User: The target is a Fis family transcriptional regulator from Burkholderiaceae: MLLPMPRKAAEDMSLVYHLALAVCRKDQGNAHLLNELVKALYLTYYLQVSGFSDAPLDLYRHGEAALEQAGRRAIRDGVWGIGAEMAPILEEILSIHDQQLASAAMWNIIDAQDRLSRFIQSDQQSPLPAGTALGIQGDDAGFDESATSRNLQ

The starting design is this minibinder: DDDDDELAELLDALLEFLITALADQSPDERSEIKADILKEARSFFAKRGFNPEDIEELFDAIEEIVRRKLK

A model of the two together, with the target as the first chain:
Amino acid sequence: MLLPMPRKAAEDMSLVYHLALAVCRKDQGNAHLLNELVKALYLTYYLQVSGFSDAPLDLYRHGEAALEQAGRRAIRDGVWGIGAEMAPILEEILSIHDQQLASAAMWNIIDAQDRLSRFIQSDQQSPLPAGTALGIQGDDAGFDESATSRNLQ
Amino acid sequence: DDDDDELAELLDALLEFLITALADQSPDERSEIKADILKEARSFFAKRGFNPEDIEELFDAIEEIVRRKLK
């Protein structure tokens, strides 16, 4: 049970993220590569929450939407990728991630990776703040449904 | 040395990425996808200060391994 160097592991993963985007922008990816981009999106967001960037929240929401659209397209058409049109959103996010890795201390990176792991093990749908449901909160008595652990796939 | 171990780990990650990404592709598609992946990898290694001549020699070795594994 060795203590790996978190910065080295983060650099290995950053390489994988950049390569995954290069393939997925040409629609030549697969489910694994899209999932890697989802991880990169949320890891970048966690490091931002810790103070290592200050991009607008909408950047992350747009990145998430692009990856959700890619997932739907994969189911509908069998095409695994985000396409060239949406790639710049993810390119900006990965550029932010590179800047975060250059400035964050080792323990900041470990903390963000730990938050990502907890999210993956949870039944949450997204780590991004639920937007105010712009007048959509209706007259529901405020009781939320208990989470059911059937959203993993 | 830990820094030399970092390069070895990155190259292992690149190799595994190439094998996985190319496995389901036709020979013509492999050539284009491989070139795109290696172009992005070059940019990545250059930003981290690795010597381009050393990287190209290592990429040649990686391409040979990939060729053998994906016959």

How does it sit?

Model: Every structure and binding effect here is computed, not measured. The binder lays its first two helices against a helical face of the target. Its Leu10, Phe17, Ile37 and Phe44 meet a mostly nonpolar strip that includes the target's Leu15, Leu19 and Val23. At the edges, its Asp36 pairs with the target's Lys26, and its Arg48 with the target's Glu11 and Asp98.

User: Binder Phe17, in the first helix, rests against the target's Val16, Leu19, Ala20, Val23 and Leu33. Is F17W predicted to improve complementarity?

Model: No, predicted binding worsens sharply, and no reliable pose emerges. Tryptophan's double ring is probably too large for this nonpolar hollow.

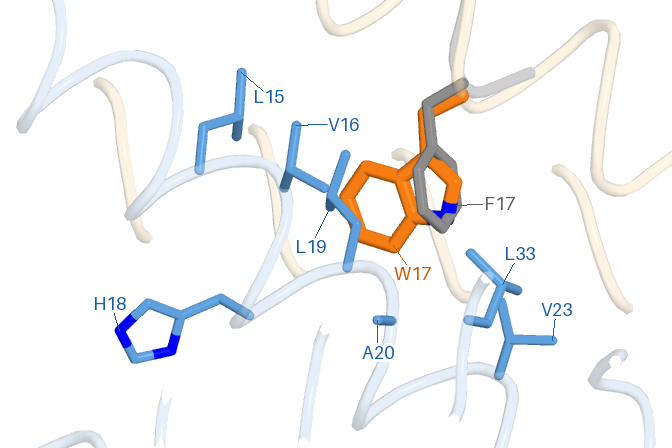
F17W laid onto the earlier pose near target Val16, Leu19 and Val23, with the old side chain gray, the new one orange and target residues blue. Only one of the repeated predictions is pictured each time, with dashes for its possible hydrogen bonds; the text goes by what most predictions agree on, which may be fewer bonds.

User: Asp24, in a binder loop, has no lasting hold on the target. Is predicted binding gained or reduced with D24E?

Model: Gained, and this variant becomes the incumbent, the best design so far. Glu24 hydrogen-bonds to the target's Asn30, plausibly thanks to its extra reach, although binder Asp36 loses its packing against the target's Lys26.

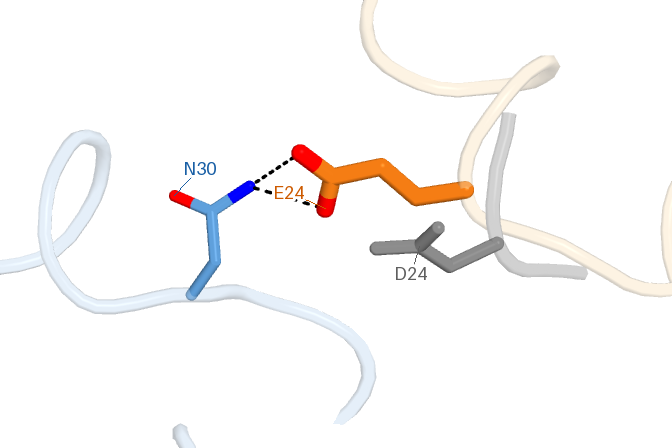
D24E beside target Asn30.

User: Glu6, in the first helix, lies near the target's similarly charged Glu11. Is E6R predicted to improve on the incumbent?

Model: Yes, an improvement, and it carries forward. Arg6 forms a salt bridge with Glu11, and binder Leu10 now packs against that residue too. Turning repulsion into attraction is the likely benefit.

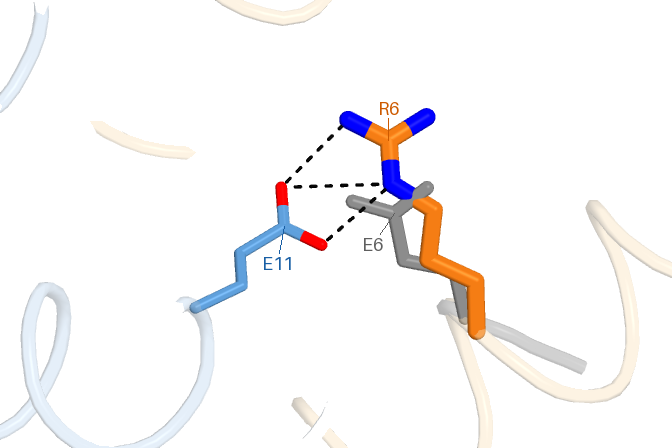
E6R beside target Glu11.

User: Binder Glu9 touches the target's Lys8 near Asp12, Leu14 grazes its Leu15 and Leu19, Ile33 meets its Gln28, and Glu40 lies against its His18, Leu19 and Ala22. Does E9M/L14Q/I33L/E40D improve the modelled fit?

Model: No, predicted binding is far worse, with no dependable pose. A polar glutamine beside the leucines or a shortened side chain at 40 could be responsible, but the effects cannot be separated.

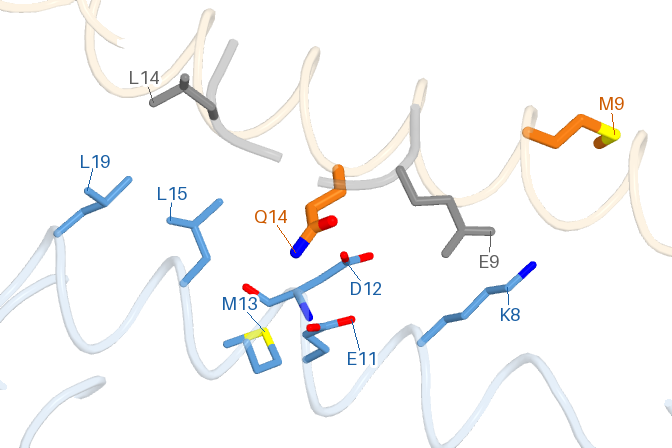
L14Q and E9M laid onto the earlier pose near target Lys8, Asp12, Leu15 and Leu19.

User: Ala13, in the first helix, touches the target's Asp12. Does A13V gain or lose predicted binding?

Model: Neither; it is about unchanged, so alanine stays. Valine keeps that contact and also reaches the target's Leu15. There seems to be room for a little more bulk, but no reward.

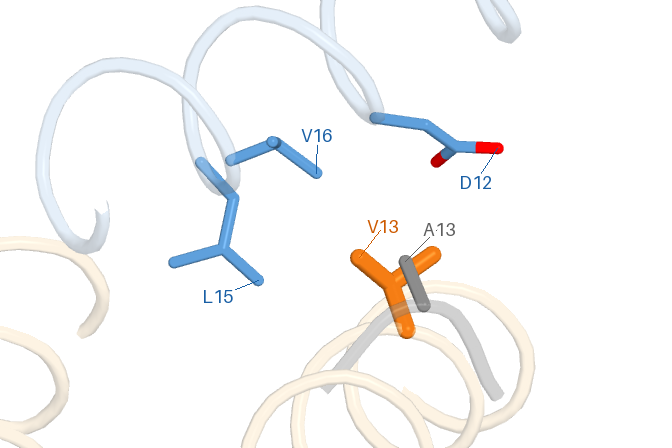
A13V with target Asp12, Leu15 and Val16.

User: Binder Arg6 pairs with the target's Glu11, Phe17 fills the hollow, Gln25 hydrogen-bonds to the backbone of the target's Gln28, and Ile33 leans on that same residue. Is R6E/F17H/Q25M/I33V expected to beat the incumbent?

Model: No, it is a large predicted step backward, without a trustworthy pose. Polar histidine in a nonpolar hollow is one suspect, and restored repulsion at position 6 is another.

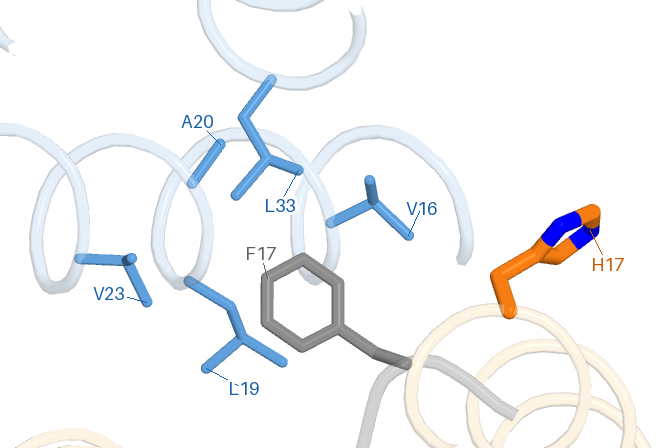
F17H laid onto the earlier pose among target Val16, Leu19, Ala20, Val23 and Leu33.

User: Binder Leu10 packs against the target's Glu11, Asp12 and Leu15. Does L10I improve predicted complementarity?

Model: No, modelled binding worsens greatly. Isoleucine only brushes those residues, while binder Arg6 loses its salt bridge and Phe44 its contact with the target's His18. Branching next to the backbone probably puts the bulk in the wrong place.

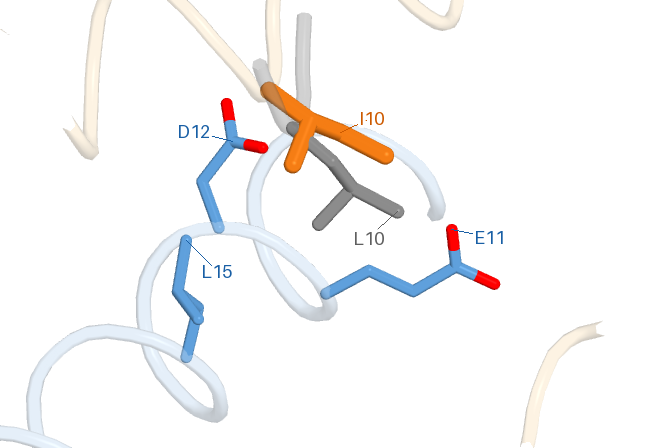
L10I with target Glu11, Asp12 and Leu15.

User: Binder Ala13 touches the target's Asp12, Leu14 skims its leucines, Ile37 covers its Leu19 and Val23, and Arg48 bridges its Glu11 and Asp98. Is predicted binding gained or reduced with A13Q/L14F/I37A/R48Q?

Model: Greatly reduced. The binder shifts to a different pose, with Gln13 on the target's Ile110 and Gln113, and Phe14 on its Met106 and Trp107. Ala37 and Gln48 make only glancing contact. Removing both nonpolar bulk and salt bridges may undermine the original site.

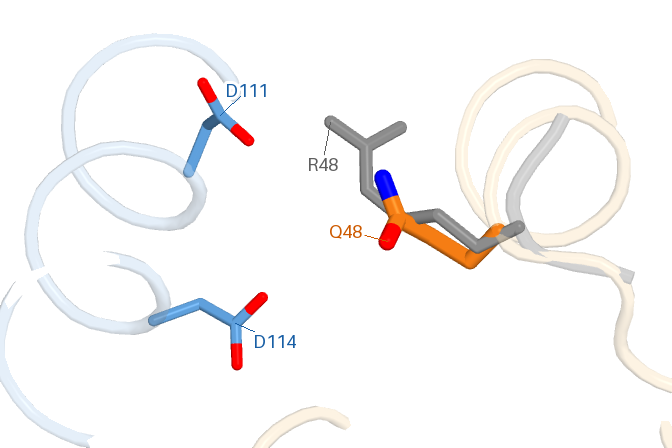
R48Q near target Asp111 and Asp114, with the old binder laid onto the new pose.

User: Glu40, in the second helix, lies across the target's His18, Leu19 and Ala22. Is E40W a predicted improvement on the incumbent?

Model: No, a major step backward, and the binder has no convincing placement. Glutamate's slim stem can pack while its charged tip stays solvated, whereas a broad, rigid ring probably crowds the spot.

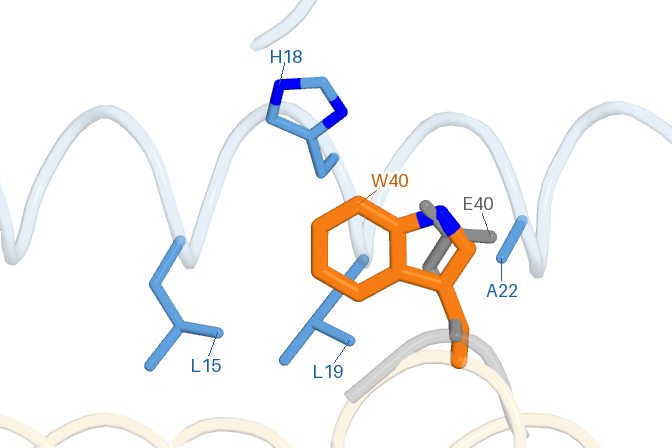
E40W laid onto the earlier pose near target Leu15, His18, Leu19 and Ala22.

User: Binder Leu14 and Ala41 lightly touch the target's Leu19, while Ile37 and Glu40 pack against it. Does L14R/I37V/E40N/A41G improve the computed fit?

Model: No, predicted binding falls steeply, and the pose is unresolved. Arginine brings charge toward a nonpolar patch, asparagine shortens position 40, and glycine can loosen a helix. Any of these could contribute.

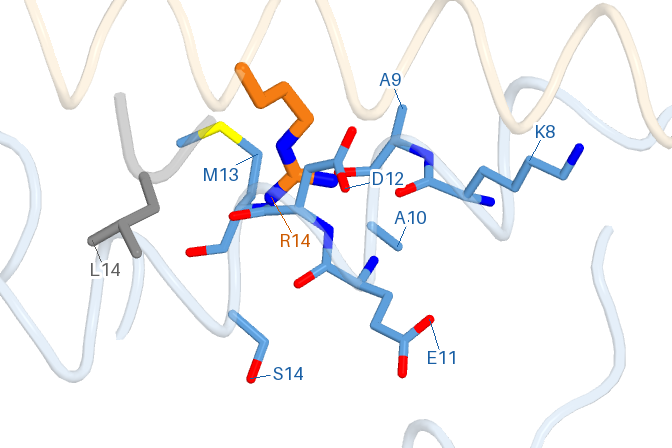
L14R laid onto the earlier pose near the target stretch from Lys8 to Ser14.

User: Binder Glu24 packs against and hydrogen-bonds to the target's Asn30. Is predicted binding gained or reduced with E24K?

Model: Neither; it is roughly level, and glutamate stays. Lysine hardly contacts Asn30, so the hydrogen bond seems dispensable. The contacts alone therefore do not explain the earlier advantage over aspartate.

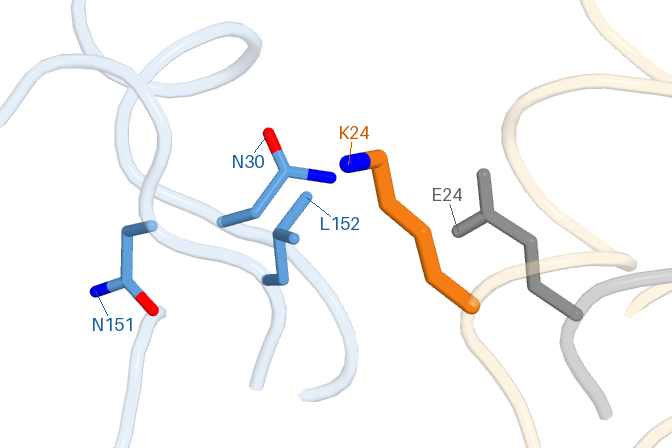
E24K with target Asn30, Asn151 and Leu152.

User: Binder Leu14, Phe17, Glu40 and Ala41 all border the target's Leu19, with Phe17 and Glu40 making the fuller contacts. Is L14Q/F17Y/E40V/A41G predicted to surpass the incumbent?

Model: No, it is far worse, with no credible pose. Tyrosine may push a hydroxyl into the hollow, and valine lacks glutamate's reach, but neither is tested alone.

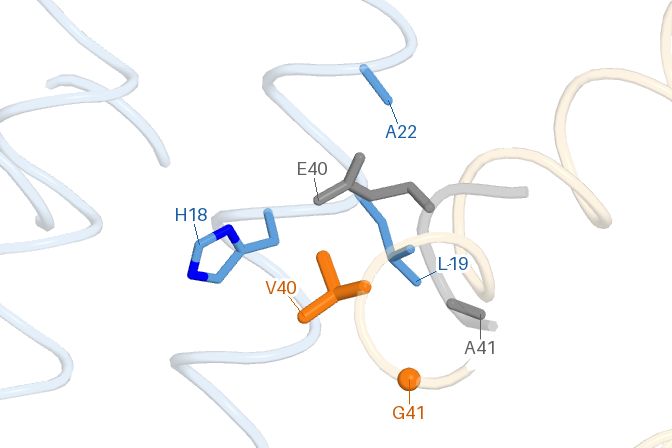
E40V and A41G laid onto the earlier pose near target His18, Leu19 and Ala22.

User: Binder Asp5 grazes the target's Lys8, Arg6 pairs with its Glu11, Gln25 bonds to its Gln28 backbone, and Ile37 covers its Leu19 and Val23. Does D5E/R6E/Q25K/I37V improve predicted complementarity?

Model: No, modelled binding is about unchanged, and the incumbent stays. Glu5 pairs with the target's Lys8, Lys25 bonds to its Gln28 and Gly29 backbone, and binder Thr20 and Glu32 pick up contacts. However, Glu6 faces a like charge, Val37 holds only Leu19, and the binder's links from Glu24 to Asn30 and from Arg48 to Asp98 break. Gains and losses may cancel.

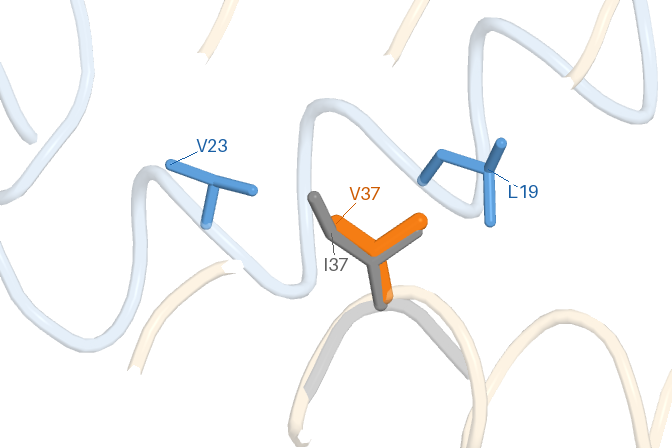
I37V with target Leu19 and Val23.

User: Binder Arg6 and Glu24 engage the target's Glu11 and Asn30, Phe44 lies on its Ser14, Leu15 and His18, and Val66, in the third helix, has no steady contact. Does R6E/E24D/F44Y/V66I gain or lose predicted binding?

Model: It loses a great deal. Tyr44 keeps the packing and adds a hydrogen bond to Ser14, while Ile66 stays off the interface. But Glu6 sits by a like charge, Asp24 scarcely reaches Asn30, and binder Gln25 loses its backbone bond. With both earlier gains reversed, tyrosine cannot be singled out for blame.

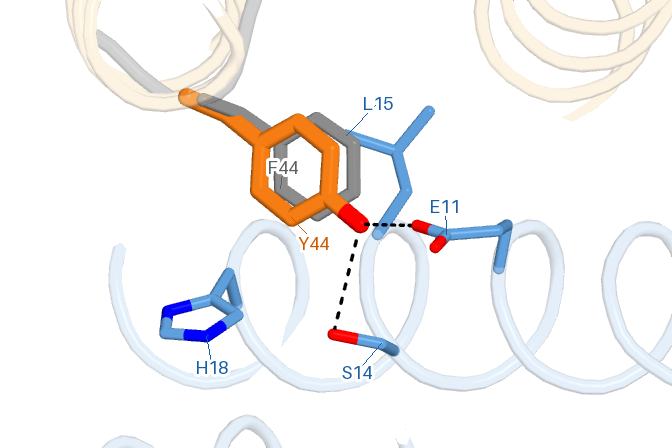
F44Y with target Glu11, Ser14, Leu15 and His18.

User: Binder Asp2 has no regular partner, Arg6 pairs with the target's Glu11, Gln25 bonds to its Gln28 backbone, and Ala41 brushes its Leu19. Is D2E/R6Q/Q25N/A41K expected to improve on the incumbent?

Model: No, it is a large predicted setback, with no settled pose. A long, charged lysine beside Leu19 is a plausible cause, though the other replacements may add to it.

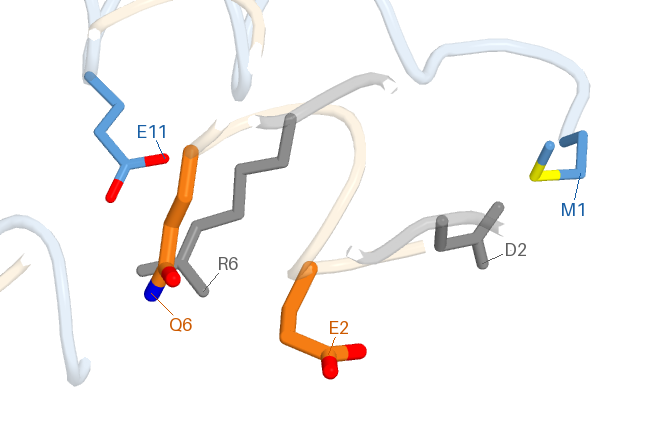
R6Q and D2E laid onto the earlier pose near target Met1 and Glu11.

User: Binder Glu9 touches the target's Lys8 near Asp12, Leu10 meets its Glu11, Asp12 and Leu15, Gln25 bonds to its Gln28 backbone, and Ile37 covers its Leu19 and Val23. Does E9Q/L10Y/Q25K/I37V improve the modelled fit?

Model: Yes, predicted binding improves, making this the incumbent. Gln9 keeps Lys8 without repelling Asp12, Tyr10 retains leucine's partners, Lys25 bonds to the Gln28 and Gly29 backbone, and Val37 holds Leu19. Binder Thr20 gains the target's Asn30 and His32, and binder Glu32 bonds to Gln28, while the Arg6 salt bridge and Glu24 hydrogen bond disappear. Charge relief and a better-held loop may help, but no replacement earns separate credit.

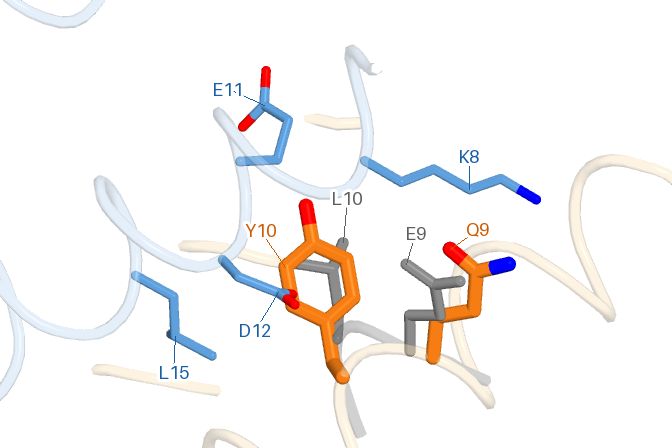
L10Y and E9Q with target Lys8, Glu11, Asp12 and Leu15.

User: Binder Phe17 still contacts the target's Val16, Leu19, Ala20, Val23 and Leu33. Is predicted binding gained or reduced with F17I?

Model: Strongly reduced. Isoleucine reaches only Val16 and Leu19, and binder Ala13 and Glu32 lose their contacts with the target's Asp12 and Gln28. Nonpolar character seems insufficient without the phenyl ring's size and shape.

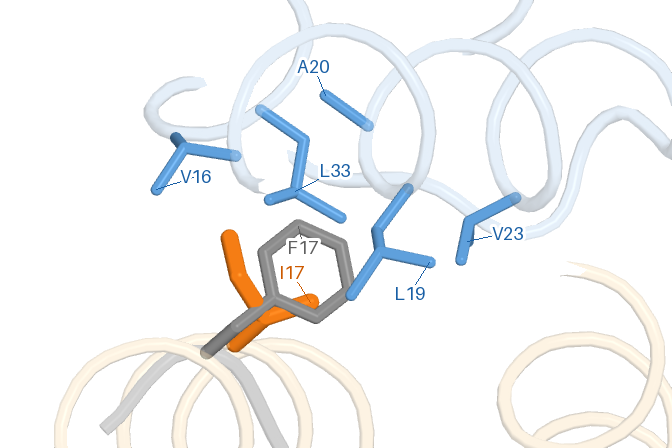
F17I among target Val16, Leu19, Ala20, Val23 and Leu33.

User: Arg68, in the binder's third helix, makes no consistent contact. Is R68E a predicted improvement on the incumbent?

Model: No, roughly equal, so arginine stays. Glutamate also lacks a target partner, which probably explains why reversing the charge matters little.

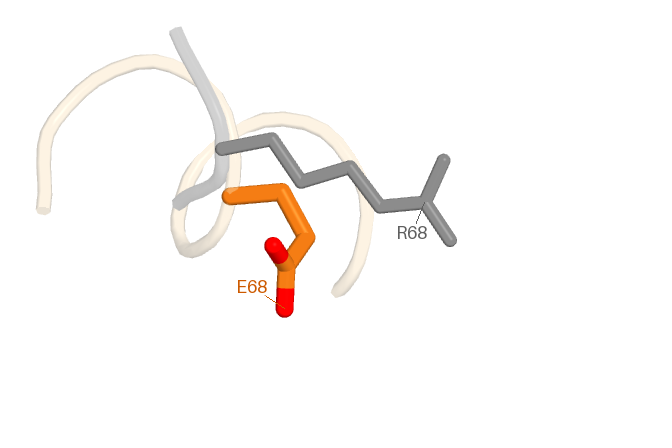
R68E, with no target residue close enough to be drawn.

User: Which design comes out best?

Model: The one carrying E6R/E9Q/L10Y/D24E/Q25K/I37V, which has a confidently modelled interface and is predicted to bind far better than the start: DDDDDRLAQYLDALLEFLITALAEKSPDERSEIKADVLKEARSFFAKRGFNPEDIEELFDAIEEIVRRKLK

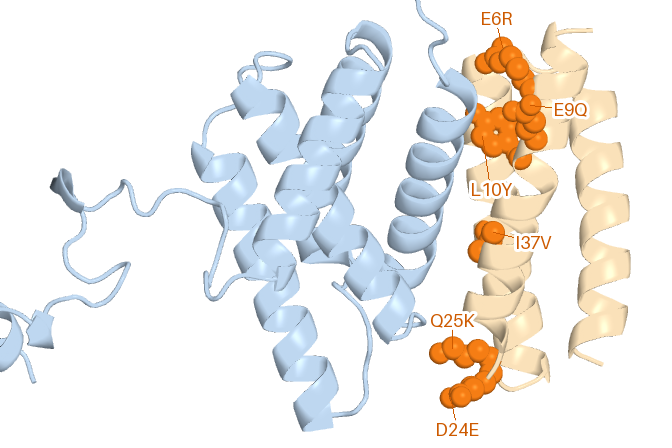
The final complex, with the target pale blue, the binder pale orange and side chains that differ from the start as orange spheres.

User: What does this target want from a binder?

Model: The predictions favor close shape matching along its nonpolar strip. Binder position 17 wants phenylalanine, since both larger tryptophan and smaller isoleucine fare badly. Position 10 works with leucine, or tyrosine in the final combination, but not isoleucine. Slender Glu40 and aromatic Phe44 cover the area around the target's His18, Phe45 joins in on its Leu15, and isoleucine or valine at 37 covers its Leu19.

Around that core, they favor the binder's Asp36 opposite the target's Lys26, and its Arg48 opposite Glu11 and Asp98. Acids at binder positions 6 and 9 face like charges and seem best avoided. Glutamate or lysine serves at 24, and the best design grips the target's Gln28 to Asn30 loop through Thr20, Lys25 and Glu32.

They argue against a bulky ring at 40 and, more tentatively because those replacements come only in groups, against polar residues at 14, shorter side chains at 40, and glycine or lysine at 41.